# A nanobody against a DUF4242 domain-containing protein

The starting design is a nanobody (VHH) that sits across the strands and nearby loops of a DUF4242 domain-containing protein from Hymenobacteraceae.

Target: MKDMQVKEFVELPLVEQIKQVQDNGRYLHSRLKGWCHISLYAMGSFYAEVWLLEHCGSIALVRTFTSQKQLDPYLQTSCLENLLQQLKP

Starting binder: QVQLVESGGGLVQPGGSLRLSCAASGFTFSEAALTWVRQAPGKGPEWIADIFYDGSTIRDDSTKGRFTISRDNAKNTLYLQMTSLKPEDTALYYCTALGYSDDDPGEPSAYRGPGTQVTVSS

Computed backbone of the complex, before any changes:
């Protein structure tokens, strides 16, 4: 897997961003916010969130970040706590 | 500062038509996912239709053929064309947007307006 930088990724059209996430992303965790199901992926040098509208299942946007502080919403949910427990040896 | 303001509601007779508008500001409208939702007294919210950045739409089956969602990115305005209105369409109609604020482009957020009342009665 080539390690794409976030600067290159954010300039891609949404269709190409989704393809990069599908091809190169490693799923980490999901969360709910409002009417959205949000799936988090590790992309090597950055994280990507794919935001779906729950009622129709369509992708509304892709968000990226590099700071581990942006993982806080996943640390404060029961789903993330369960995921962390499942990842323990 | 994000604002969504609905208009075009009112009292209409059964079989009538209304066009609702949602004027938007403070976020990147053209890239946002936009939705119409309605809520009748004593009931939970009911999804009506979505329109996405590429102009594609999804509509609830119960309103199929009667309600049409559209957007005008040049005017930052979302529309809902309603026809063949029935008393059961009486509700508060509001728009939502999922996108990035102009003032804080960090995490995407969901925004909603205060709504416009539609009343279908003889």
């Amino acid at each position: 897997m080539k390690d794409m930088q976030v600067k290159e990724f954010v300039e891609l059209p949404l269709v190409e961003q989704i393809k990069q996430v599908q091809d190169n992303g490693r799923y980490l965790h999901s969360r709910l916010k409002g009417w959205c199901h949000i799936s988090l992926y590790a992309m090597g040098s950055f994280y990507a969130e794919v935001w779906l509208l729950e009622h129709c299942g369509s992708i509304a946007l892709v968000r990226t970040f590099t700071s581990q502080k942006q993982l806080d919403p996943y640390l404060q949910t029961s789903c993330l706590e369960n995921l962390l427990q499942q990842l323990k040896p | 500062q994000v604002q969504l303001v609905e208009s075009g509601g009112g009292l209409v007779q059964p079989g009538g038509s209304l066009r609702l508008s949602c004027a938007a500001s403070g976020f990147t409208f053209s890239e946002a996912a936009l939705t119409w939702v309605r809520q009748a007294p004593g009931k939970g919210p009911e999804w009506i239709a979505d329109i996405f950045y590429d102009g594609s739409t999804i509509r609830d089956d119960s309103t199929k053929g009667r309600f049409t969602i559209s957007r005008d990115n040049a005017k930052n305005t979302l529309y809902l064309q309603m026809t063949s209105l029935k008393p059961e369409d009486t509700a508060l109609y509001y728009c939502t947007a999922l996108g990035y604020s102009d003032d804080d482009p960090g995490e995407p957020s969901a925004y909603r307006g205060p709504g416009t009342q539609v009343t279908v009665s003889s």

Residues are numbered sequentially along each chain. In the binder's CDR3 loop, Leu98 and Pro108 cover target Trp51 and Leu61, while Glu107 pairs with target Arg31 and Lys33. CDR2 meets the target loop around His55. Every structure and binding outcome here is computed, not measured.

## The hydrophobic patch and its borders

Trial 1. What does L98W do to a leucine resting against target Cys36, Trp51 and Leu61?

Prediction: The modelled interaction gets weaker. The binder cannot be placed reliably, perhaps because tryptophan is too bulky here.

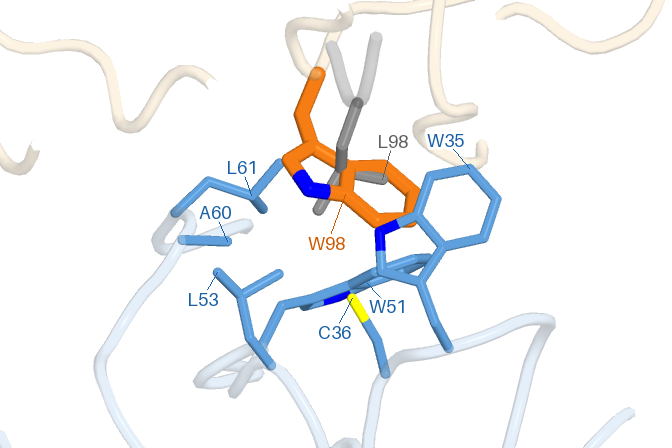
L98W, with the old side chain gray and the new one orange, near target Cys36, Trp51 and Leu61 in blue. Here and below, any dashes link polar atoms that lie close in one sampled model; the discussion ignores those that don't recur across predictions.

Trial 2. Binder Phe52 touches target Leu53 and Ser58, and Pro108 meets target Trp51, Leu61 and Arg63. What follows from F52W with P108S?

Prediction: The pair is predicted to bind worse. Its placement is uncertain, and either the larger ring or the missing proline could be responsible.

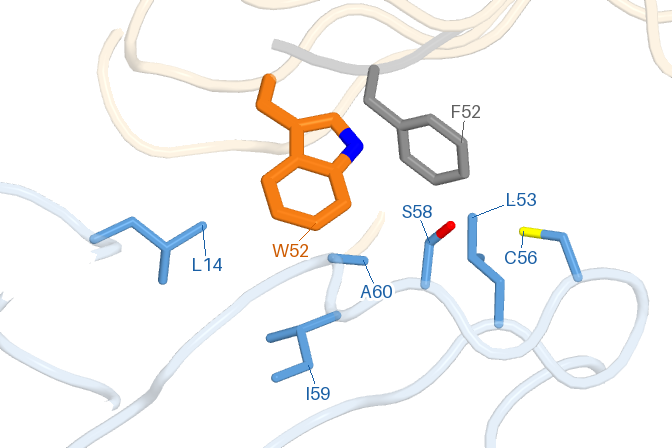
F52W near target Leu53 and Ser58.

Trial 3. Binder Tyr100 grazes target Leu61, Val62 and Arg63, while Glu107 forms salt bridges with target Arg31 and Lys33. How does Y100P with E107D fare?

Prediction: Predicted affinity falls. No dependable pose emerges; the shorter aspartate may struggle to reach its partners, or proline may distort the loop.

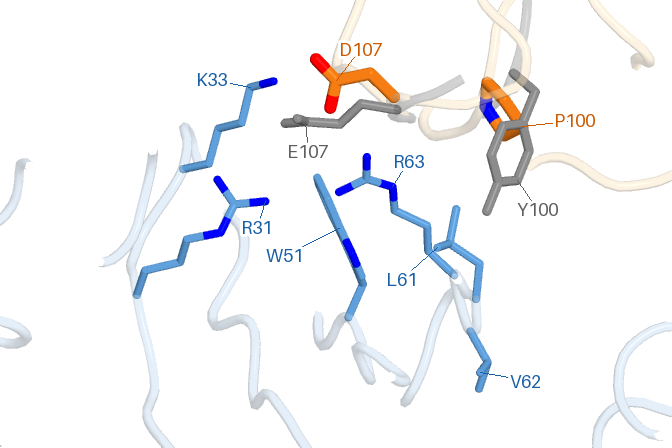
Y100P and E107D, laid onto the earlier design's pose, near target Arg31, Lys33 and Val62.

Trial 4. What happens when I58M replaces the isoleucine lying against target Cys56?

Prediction: Predicted affinity is about the same, so the starting design remains the current lead. Methionine only brushes target Cys56 and Ser58, suggesting that close packing here matters little.

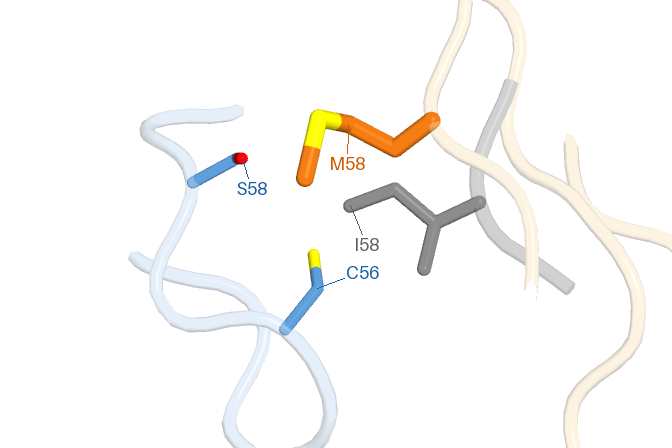
I58M beside target Cys56 and Ser58.

Trial 5. What does P108F do where proline meets target Trp51, Leu61 and Arg63?

Prediction: It is predicted to weaken binding. The pose is unresolved, possibly because a site that fits proline cannot hold a phenyl ring.

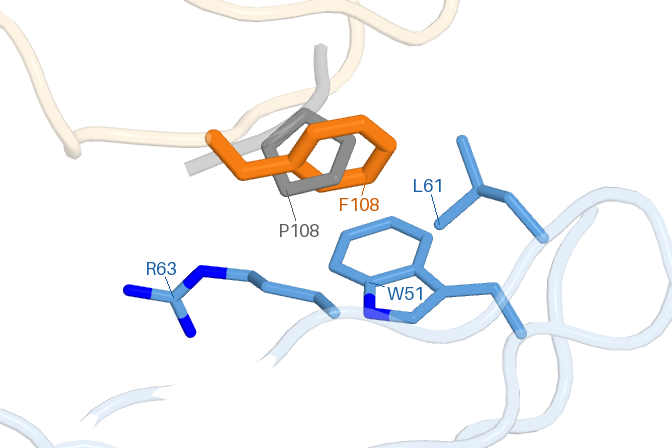
P108F near target Trp51, Leu61 and Arg63.

Trial 6. Binder Ala110 makes no consistent contact with the target. What comes of A110P?

Prediction: The modelled interaction gets stronger, and this variant becomes the current lead. Pro110 settles against target Lys33 and Trp35, and binder Ser109 gains a hydrogen bond to that lysine. Proline probably adds nonpolar contact while steadying the loop.

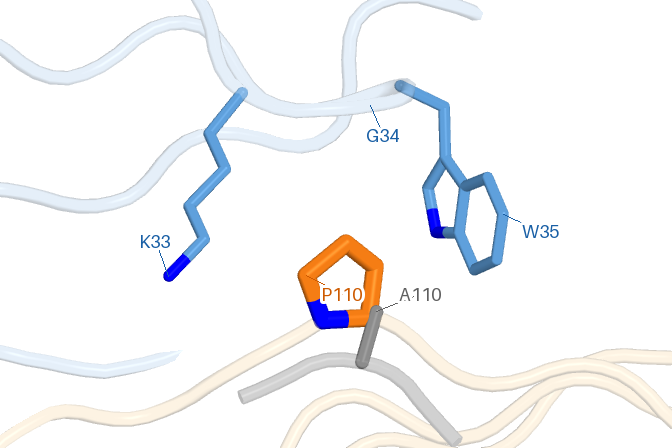
A110P beside target Lys33, Gly34 and Trp35.

## The His55 loop and neighboring strands

Trial 7. Binder Asp50 hydrogen-bonds to target His55, and Leu98 contacts target Cys36, Trp51 and Leu61. What is the effect of D50F with L98F?

Prediction: A large predicted loss follows, with no reliable placement. Phenylalanine cannot supply aspartate's hydrogen bond and may crowd position 98, but the effects cannot be separated.

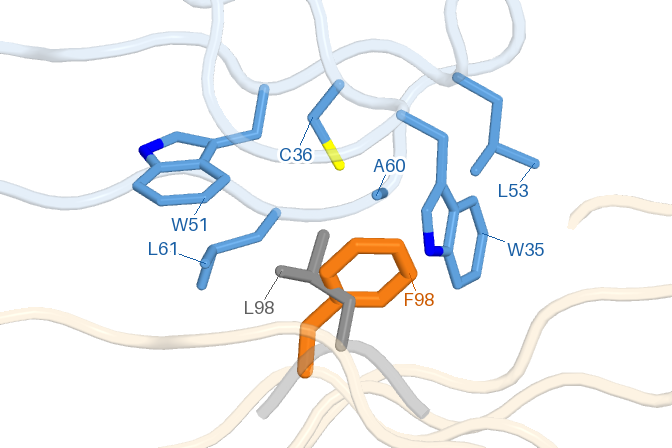
L98F near target Cys36, Trp51 and Leu61.

Trial 8. How about D50Y with Y100Q, replacing the partner of target His55 and the tyrosine skimming target Leu61, Val62 and Arg63?

Prediction: This variant is predicted to bind far worse. Its pose is uncertain; tyrosine may fit poorly beside the histidine, though Y100Q could also contribute.

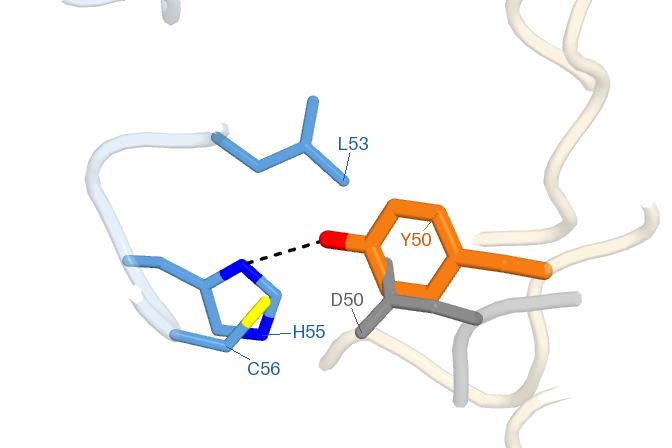
D50Y near target Leu53, His55 and Cys56.

## CDR3 and its surroundings

Trial 9. The backbone of binder Gly106 hydrogen-bonds to target Arg63, and Ser109 bonds to target Lys33. What do G106D and S109G do together?

Prediction: Predicted affinity rises sharply, and both mutations enter the current lead. Asp106 makes a salt bridge with target Arg63 and a hydrogen bond to target Gln70, while Gly109 holds target Lys33 through its backbone. Binder Tyr100 gains a hydrogen bond to the target's Val62 backbone, Tyr53 loses one to the target's Leu14 backbone, and Leu98 shifts from target Leu61 to Leu53 and Ala60. Complementary charge and glycine's freedom to turn may both help.

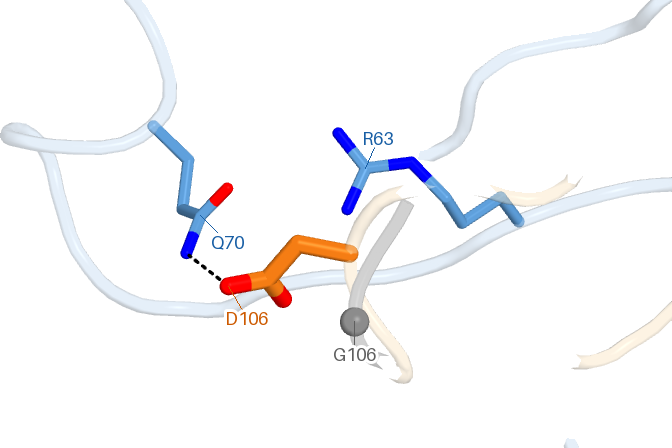
G106D beside target Arg63 and Gln70.

Trial 10. Binder Gly99 lightly touches target Leu61, and Asp106 engages target Arg63 and Gln70. What results from G99V with D106V?

Prediction: The mutations are predicted to weaken binding. Val106 merely grazes target Arg63, Val99 adds no packing, and Tyr100 loses its bond to target Val62. Lost charge or a less pliable loop could explain this.

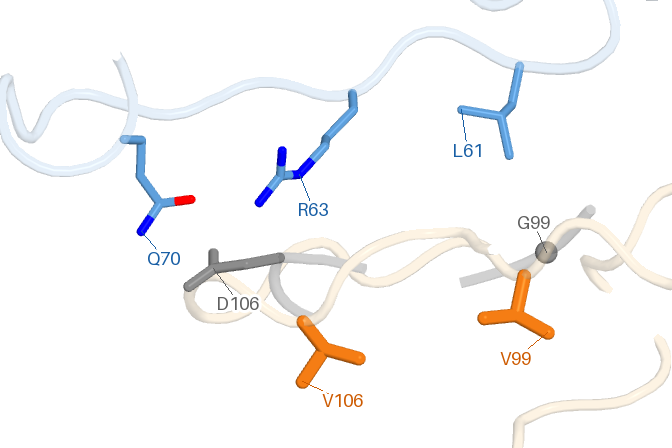
G99V and D106V near target Leu61, Arg63 and Gln70.

Trial 11. What does T96F do to the threonine lying against target Trp35?

Prediction: The modelled interaction gets much weaker. Phe96 still meets that tryptophan, but binder Leu98 leaves target Leu53 and Ala60, and Pro110 leaves target Cys36. The ring probably pushes its neighbors out of place.

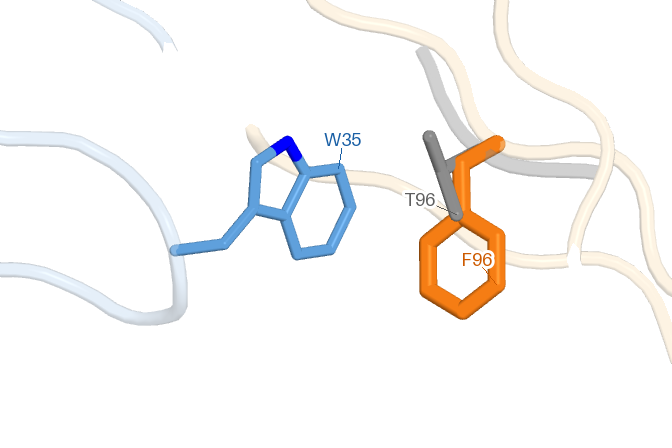
T96F beside target Trp35.

Trial 12. Binder Asp50 bonds to target His55, and Pro108 covers target Trp51, Leu61 and Arg63. How does D50N with P108S turn out?

Prediction: Predicted affinity falls steeply. No trustworthy pose is found. Asparagine keeps aspartate's size but not its charge, and serine lacks proline's rigid ring; either difference may matter.

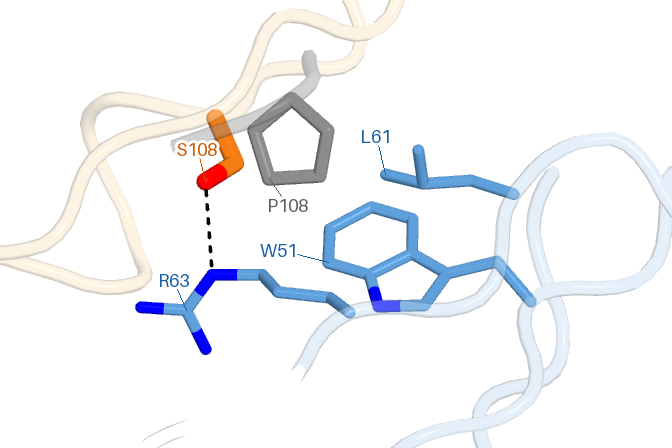
P108S near target Trp51, Leu61 and Arg63.

Trial 13. Binder Pro105 makes only glancing contact with target Arg63. What does P105D bring?

Prediction: It brings a predicted gain and joins the current lead. Asp105 only brushes target Arg63 and Gln70, and Asp106 loses its bonds to both. Binder Tyr100 now rests on target Leu61, while Glu107 regains its salt bridge to target Arg31 but approaches the like-charged target Glu49. These mixed changes do not clearly explain the result, though extra negative charge near the target's Arg63 may help.

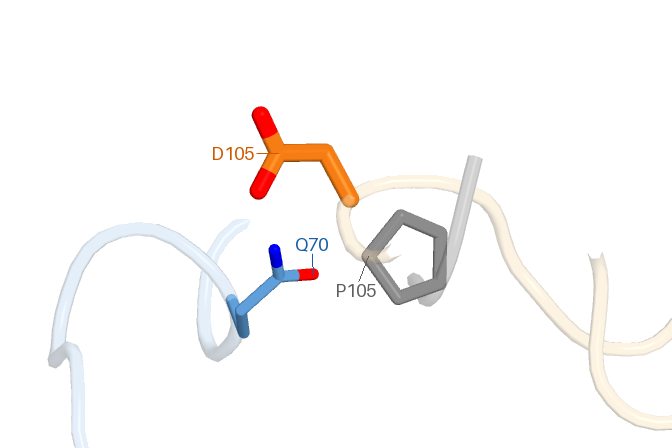
P105D near target Gln70, with the old binder laid onto the new pose.

## Around target Leu53 and Leu61

Trial 14. What happens when F52T replaces the ring contacting target Leu53 and Ser58?

Prediction: The design is predicted to bind worse. Threonine keeps no lasting contact with the target, probably because it is too short.

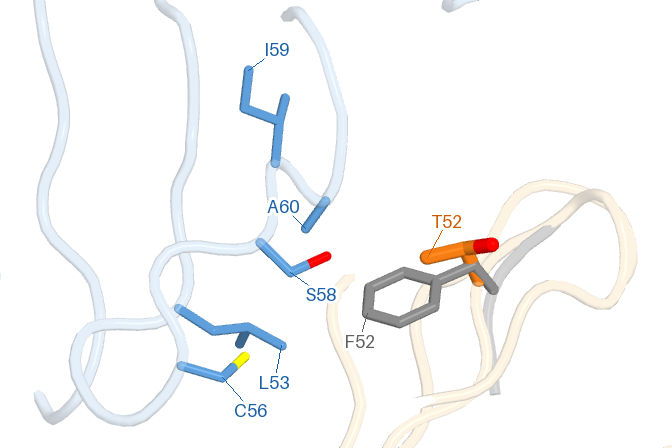
F52T near target Leu53 and Ser58.

Trial 15. How does G99F fare where glycine just reaches target Leu61?

Prediction: The result is a predicted loss. Phe99 hardly engages that leucine either. Despite new contacts elsewhere, binder Tyr100 loses its hold on target Leu61 and Val62, suggesting that a side chain at 99 disturbs the loop.

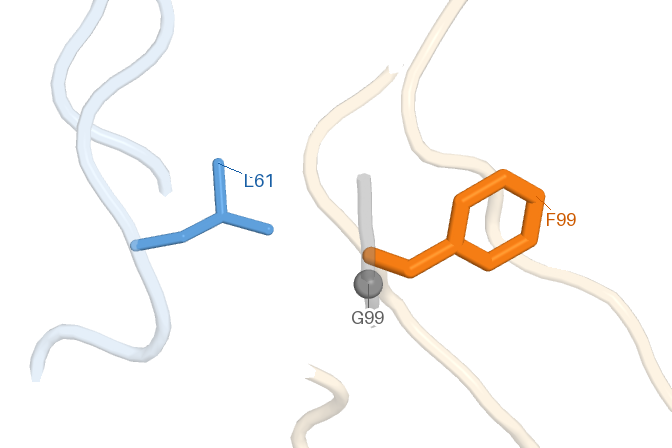
G99F beside target Leu61.

Trial 16. Binder Phe52 leans on target Leu53 and Ser58, and Tyr111 skims target Trp35. What follows from F52L with Y111K?

Prediction: Together they are predicted to weaken binding greatly. Both new residues touch those partners only faintly, and binder Leu98 trades target Leu53 for Leu61. Looser packing at 52 may contribute, as may positive charge added near a basic surface.

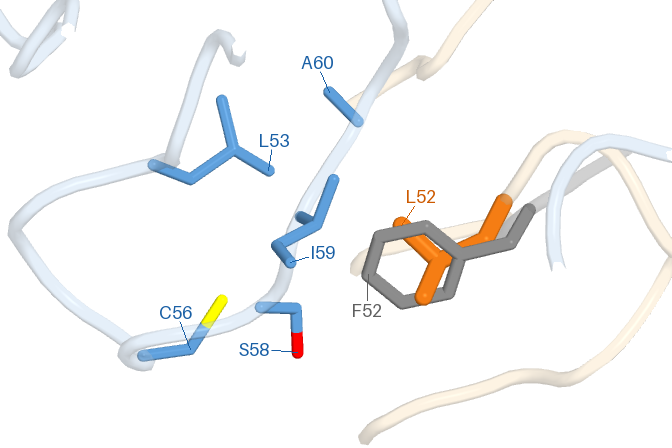
F52L near target Leu53 and Ser58.

## Around target Lys33 and Trp35

Trial 17. Binder Gly109 hydrogen-bonds through its backbone to target Lys33. What does G109N do?

Prediction: Predicted affinity falls a long way. Asn109 still bonds to the lysine, but binder Leu98 loses target Leu53, and Tyr100 loses its packing on target Leu61 and its bond to target Val62. The loop may need a shape that glycine adopts more easily.

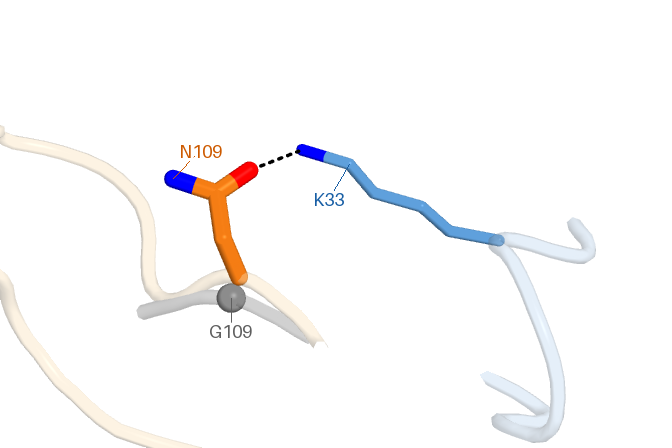
G109N beside target Lys33.

Trial 18. What about G109K at the same backbone contact with target Lys33?

Prediction: The modelled interaction gets far weaker. Lys109 scarcely reaches the target lysine, and the other contacts shift as with asparagine. That points to loop shape, with charge repulsion a possible added cost.

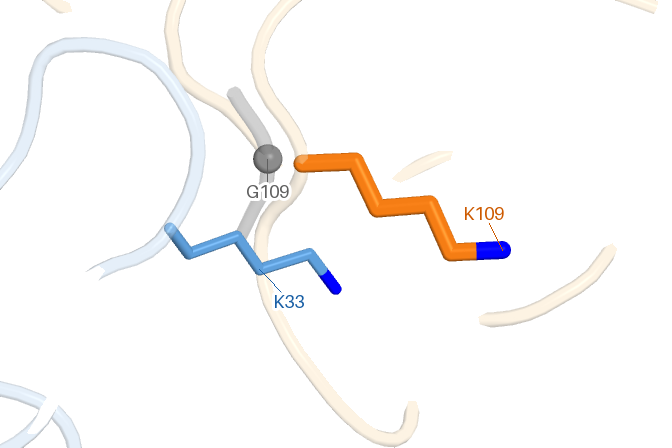
G109K beside target Lys33.

Trial 19. Binder Pro110 sits against target Lys33, Trp35 and Cys36. What is the effect of P110F?

Prediction: The predicted loss is large. Phe110 keeps those partners and adds target Gly34 and Trp51, but binder Leu98 loses target Cys36, Leu53 and Ala60. The ring seems to gain its contacts at the leucine's expense.

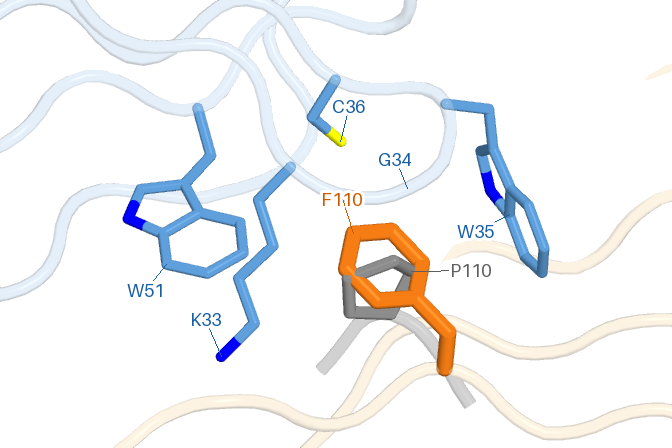
P110F near target Lys33, Trp35, Cys36 and Trp51.

## The whole interface

The best design comes from trial 13. It carries P105D, G106D, S109G and A110P, and is predicted to bind far better than the start.

Final binder: QVQLVESGGGLVQPGGSLRLSCAASGFTFSEAALTWVRQAPGKGPEWIADIFYDGSTIRDDSTKGRFTISRDNAKNTLYLQMTSLKPEDTALYYCTALGYSDDDDDEPGPYRGPGTQVTVSS

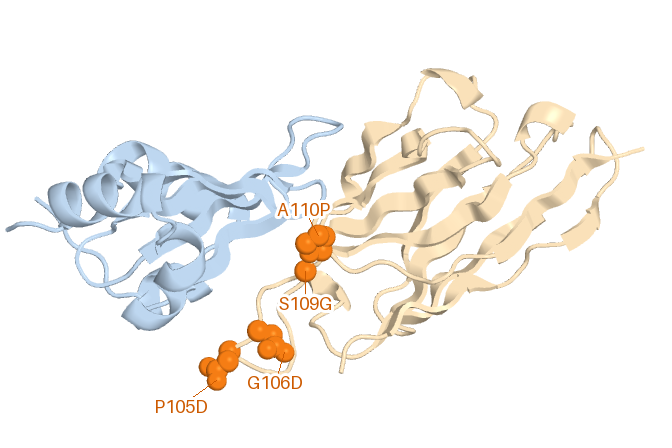
The final complex, with the target pale blue, the binder pale orange and side chains that differ from the start as orange spheres.

The predictions favor compact nonpolar side chains at binder positions 98, 108 and 110, where leucine and prolines cover the target patch of Trp35, Cys36, Trp51, Leu53 and Leu61. They also favor acidic residues along its basic rim: Glu107 pairs with target Arg31, Lys33 and Arg63, with Asp105 and Asp106 nearby. Glycine is preferred at 99 and 109, apparently letting Tyr100 bond to the target's Val62 backbone. In CDR2, they favor keeping Phe52 against target Leu53 and Ser58, and Asp50 beside target His55, although that aspartate is never changed alone.

The changes to avoid, by these predictions, are aromatic rings at binder positions 96, 98, 99, 108 and 110, a smaller side chain at 52, and asparagine or lysine at 109. On this surface, extra contact from one residue is not expected to pay if it displaces the rest of the loop.